Substitutions in a nanobody against rhamnulose-1-phosphate aldolase

The target was rhamnulose-1-phosphate aldolase from a Bacteroidales bacterium.

Target sequence: MLFTDTINLCAEVAGMLWQRGWAERNGGNLVVNITSDVDDNIRRLPPLVAPVAIGTTLEAIAGQYFYCKATGCRMRDLARKPMDNGVIIRIAPSGEAYEIIACKPLQPTSELPSHLAIHNYLAANRQEMKASLHTHPTELVALSHVEELCNTERMNETLWSMIPETRLFCPKGLGFLPYAEPGSQELADGTLEQLHEHDAVMWEKHGMIAVGTDMMDAFDTIDILNKAAQIRCAIPC

Starting nanobody, numbered sequentially along the chain: EVQLVESGGGLVQAGGSLRLSCVASGIDFFEHYIAWYRQPPGNERDWVATIDDEDTYSADSVKGRFTVSRDNAKNTLYLQMNSLEPEDTATYYCWDLYYVIWGQGTLVTVSS

All structures and outcomes here came from computational prediction, and real binding may differ.

Trial 1 made the substitution Y57S in the binder's CDR2, a large loss for predicted binding. Tyr57 had rested against the target's Lys104 and Pro105, and with serine the binder could not be placed reliably. An aromatic ring can cover a proline ring and the hydrocarbon stem of a lysine, which serine was probably too small to do.

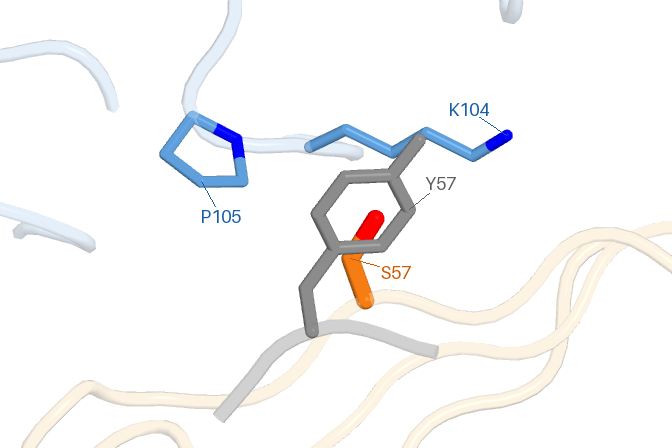
Y57S beside the target's Lys104 and Pro105, with the old side chain gray, the new one orange and target residues blue. In every panel, a dashed line is a polar contact in that particular model; the text goes by what most predictions agree on, which may be fewer bonds.

In trial 2, the Y57E variant was built from the starting design and was predicted to be the weaker binder. Its position on the target was uncertain. Glutamate could in principle pair with the target's Lys104, but charge apparently did not make up for the ring.

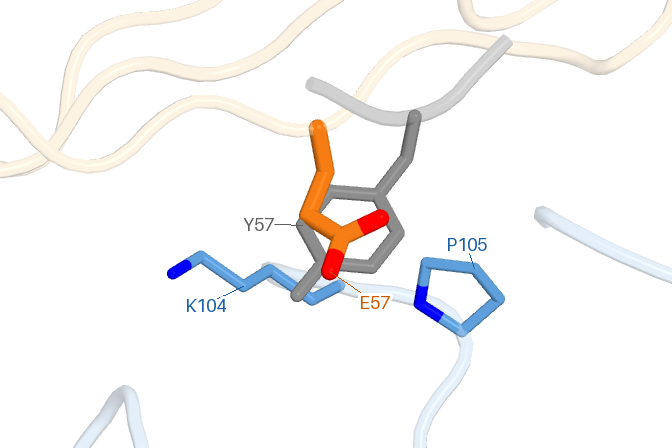
Y57E with the target's Lys104 and Pro105.

Carrying Y57D in trial 3, the binder was greatly impaired in predicted binding, again without a dependable placement. Aspartate, short and charged, offers little nonpolar surface to replace what tyrosine had laid against the target's Lys104 and Pro105.

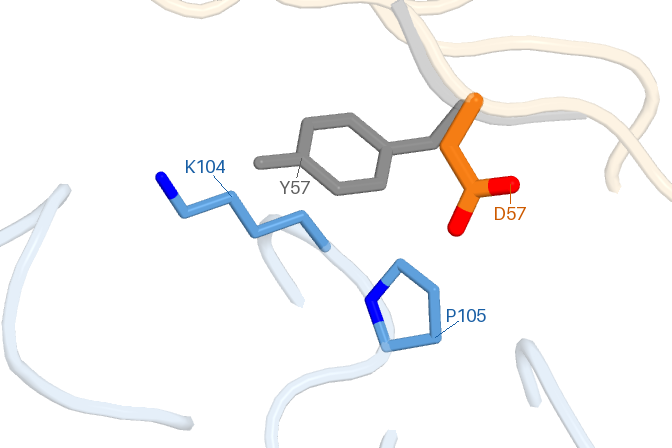
Y57D laid onto the earlier design's pose, with the target's Lys104 and Pro105.

Trial 4 introduced L97A in CDR3, and the predicted result was an improvement in binding. Leu97 had lain against the target's Phe3, Met83 and Cys103, whereas alanine only grazed Leu2 and Cys103. Elsewhere, the binder's Tyr98 and Val100 reached the target's Met1 and Leu2, and its Trp102 gained a hydrogen bond to the backbone of Asn41. The binder's Thr50 lost its hydrogen bond to the Cys103 backbone, and Trp95 left Ile42. The smaller side chain may have let the binder settle differently. L97A was carried forward.

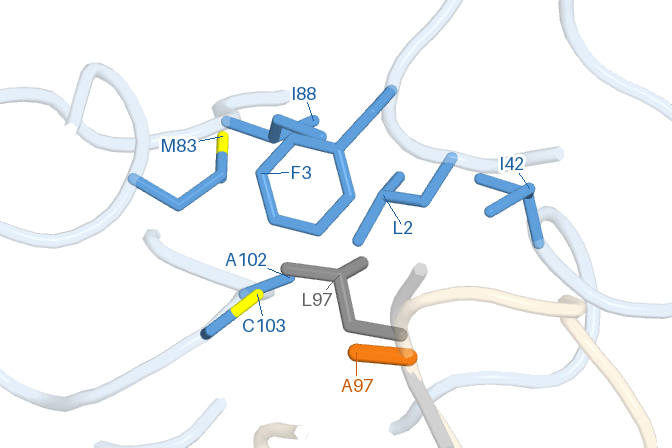
L97A among the target's Leu2, Phe3, Ile42, Met83, Ala102 and Cys103.

In trial 5, D53R in CDR2 was a large loss for predicted binding relative to the best design so far. Asp53 had formed a salt bridge with the target's Lys81, and the arginine variant had no trustworthy bound arrangement. Reversing the charge probably turned that attraction into repulsion.

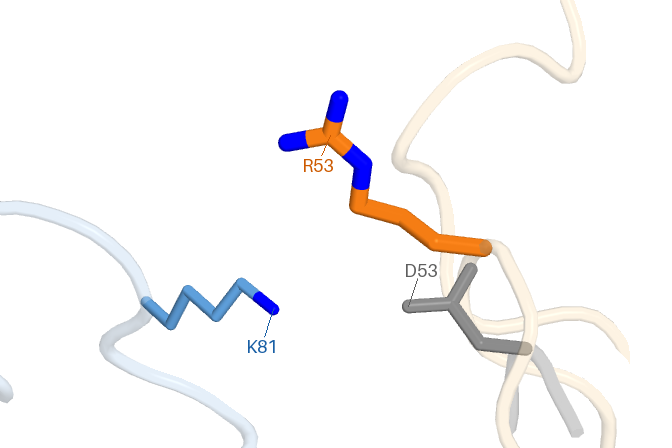
D53R with the target's Lys81.

The Y33G variant of trial 6, altered in CDR1, was predicted to bind more strongly than the best design so far. Tyr33 had contacted the target's Met83, Asp84, Cys103 and Lys104, with hydrogen bonds to Met83 and Asp84. Glycine made only a backbone hydrogen bond to Asp84. However, the binder's Thr50 recovered its bond to the Cys103 backbone and met Lys104, while the contacts with the target's Met1 and Leu2 through Tyr98 and Val100 disappeared. Despite its many contacts, the ring may have obstructed a closer fit. Y33G was kept alongside L97A.

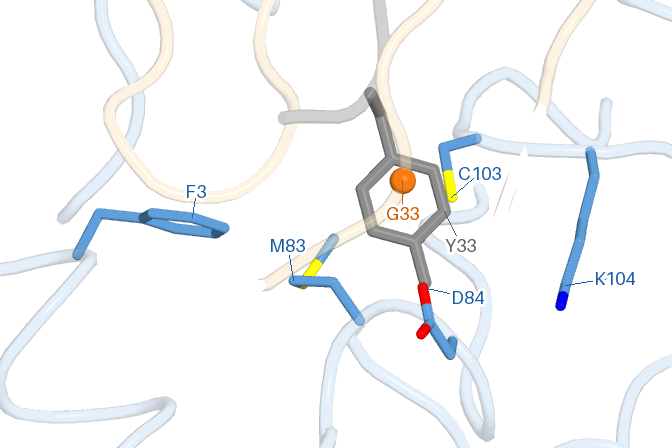
Y33G with the target's Phe3, Met83, Asp84, Cys103 and Lys104.

Carrying Y98Q in CDR3, the binder of trial 7 was essentially unchanged in predicted binding. Tyr98 had touched the target's Asn8 and Met83 and hydrogen-bonded to Asn8, while glutamine merely brushed Thr4. The tyrosine's contacts therefore seemed to contribute little. The substitution was not kept.

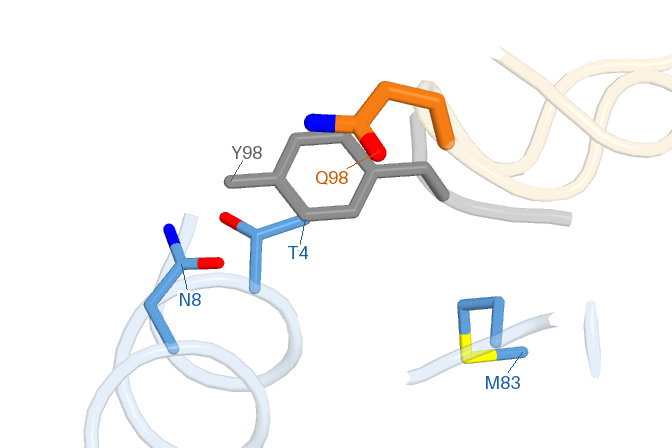
Y98Q with the target's Thr4, Asn8 and Met83.

Trial 8 introduced V100L in CDR3, and the predicted result was a large loss of binding. Val100 had fitted against the target's Phe3, Asn41 and Ile42, with its backbone hydrogen-bonded to Asn41. Leucine kept that bond and the contacts with Phe3 and Ile42 but no longer nestled against Asn41. The binder's Ala97 also lost touch with the target's Met83, and Tyr98 stopped resting on Asn8. The longer side chain may have displaced the loop.

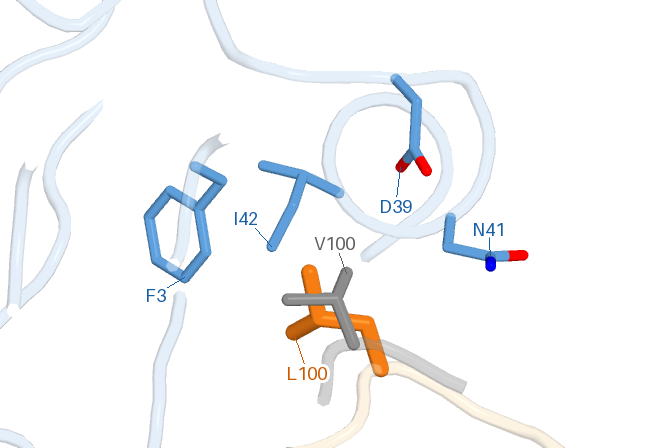
V100L with the target's Phe3, Asp39, Asn41 and Ile42.

In trial 9, Y99I in CDR3 was a loss for predicted binding. Tyr99 had made no lasting contact with the target, and isoleucine only skimmed Thr4, while the neighboring Tyr98 ceased to lie against the target's Asn8. Any effect was probably indirect, perhaps through the shape of the loop.

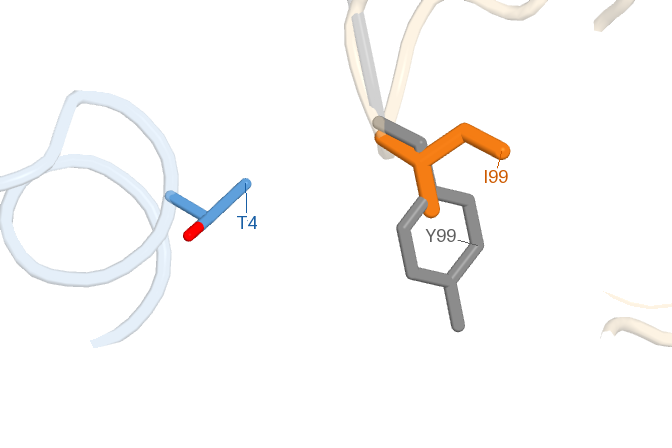
Y99I with the target's Thr4.

The V100G variant of trial 10 was predicted to be weaker than the best design so far. Glycine preserved the backbone hydrogen bond to the target's Asn41 but gave up valine's packing against Phe3, Asn41 and Ile42. A new backbone hydrogen bond from the binder's Phe30 to the target's Lys81 did not compensate. Together with V100L, this suggested a site suited to a compact hydrophobic side chain.

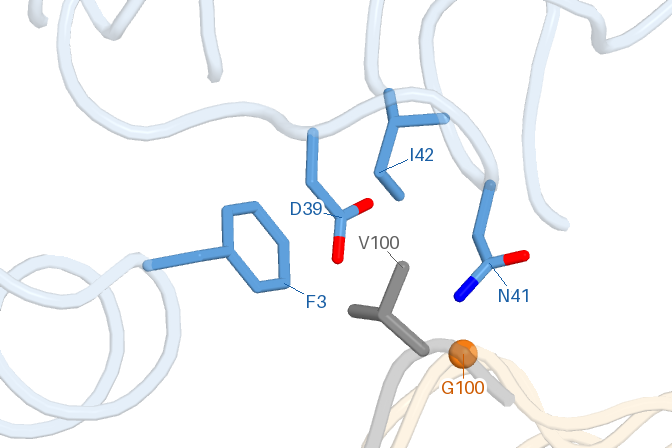
V100G with the target's Phe3, Asp39, Asn41 and Ile42.

Carrying Y99L in trial 11, the binder was impaired in predicted binding. Neither tyrosine nor leucine touched the target consistently, although the binder's Gly33 lost its backbone hydrogen bond to the target's Asp84. Direct contacts did not explain the result. As with isoleucine, the aliphatic replacement may have supported the binder's conformation less well.

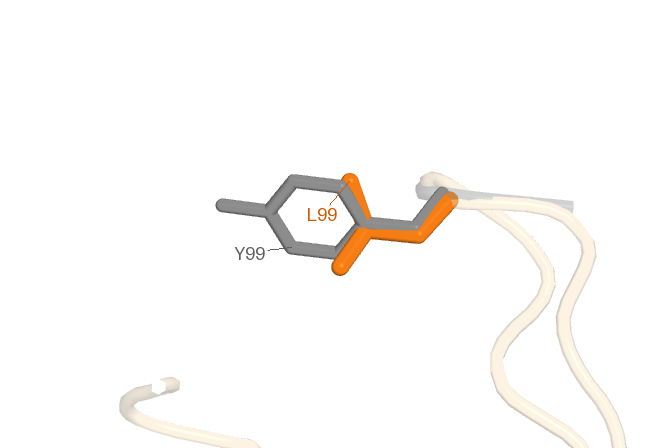
Y99L, with no target residue close enough to be drawn.

Trial 12 returned to Y57E, now alongside Y33G+L97A, and the predicted result was a large loss of binding. Without tyrosine against the target's Lys104 and Pro105, the complex again could not be modelled with confidence. The changes elsewhere had evidently not made the ring dispensable.

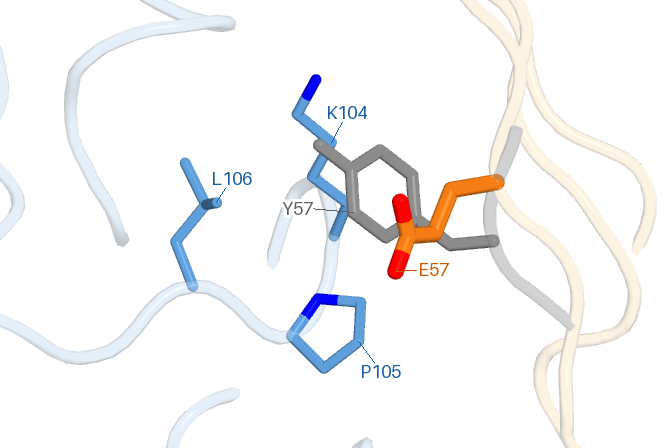
Y57E with the target's Lys104, Pro105 and Leu106.

In trial 13, Y57G was a large loss for predicted binding and left the binder's placement unresolved. Glycine had no side chain to offer the target's Lys104 and Pro105. Serine, both acids and glycine had all fared worse here, pointing to the missing aromatic surface as the common cause.

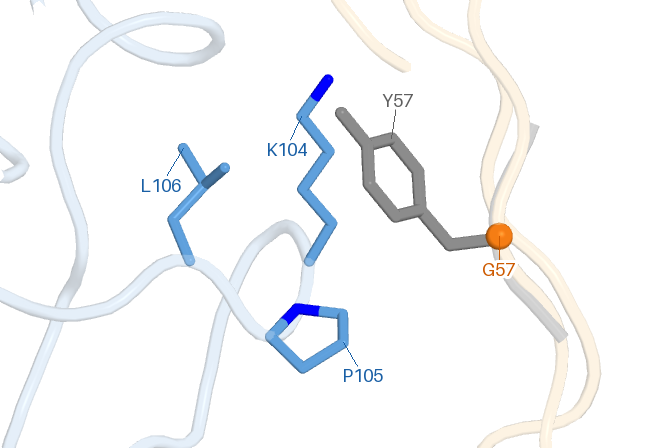
Y57G with the target's Lys104, Pro105 and Leu106.

The H32E variant of trial 14, altered in CDR1, was predicted to bind much more strongly than the best design so far. His32 had made only glancing contact with the target's Asp84. Glutamate lay along Lys81, Pro82, Met83 and Asp84 and hydrogen-bonded to the backbone of Met83 and Asp84. These residues sit at the start of a helix, where exposed backbone amides suit a carboxylate, which probably outweighed the like charge of Asp84. The binder's Asp53 also moved clear of Asp84, and Tyr98 lost its contacts with the target's Asn8. H32E was kept.

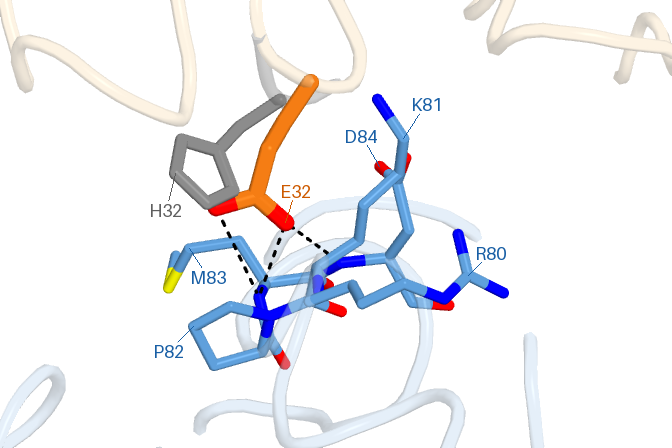
H32E with the target's Arg80, Lys81, Pro82, Met83 and Asp84.

The best design overall carried H32E+Y33G+L97A. Its interface was modelled with confidence, and its predicted binding was far better than that of the starting nanobody.

Final sequence: EVQLVESGGGLVQAGGSLRLSCVASGIDFFEEGIAWYRQPPGNERDWVATIDDEDTYSADSVKGRFTVSRDNAKNTLYLQMNSLEPEDTATYYCWDAYYVIWGQGTLVTVSS

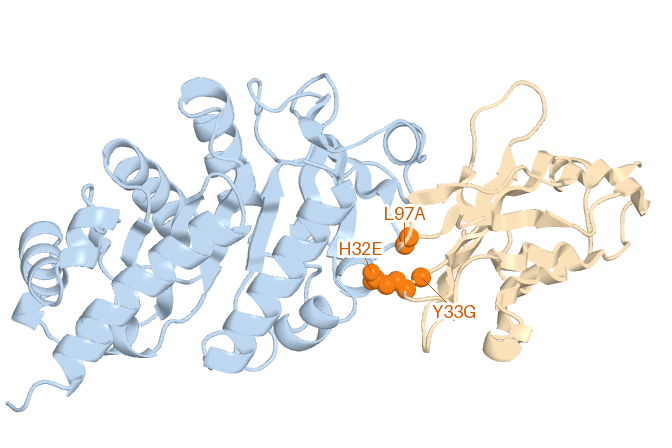
The final complex, with the target pale blue, the binder pale orange and the side chains that differ from the start as orange spheres.

Against this target, the predictions favored a binder with glutamate at position 32 to meet the backbone of the target's Met83 and Asp84, aspartate at 53 to pair with Lys81, tyrosine at 57 to cover Lys104 and Pro105, and valine at 100 to fit against Phe3 and Ile42. Small residues were preferred at binder positions 33 and 97, even at the cost of direct contacts. The framework's Tyr37, Trp47, Trp95 and Trp102, though never varied, supplied aromatic contacts around the target's Leu45, Pro46, Leu48 and Pro105. Binder position 98 tolerated glutamine. The changes to avoid were small or acidic residues at 57, a positive charge at 53, leucine or glycine at 100, and aliphatic replacements for Tyr99.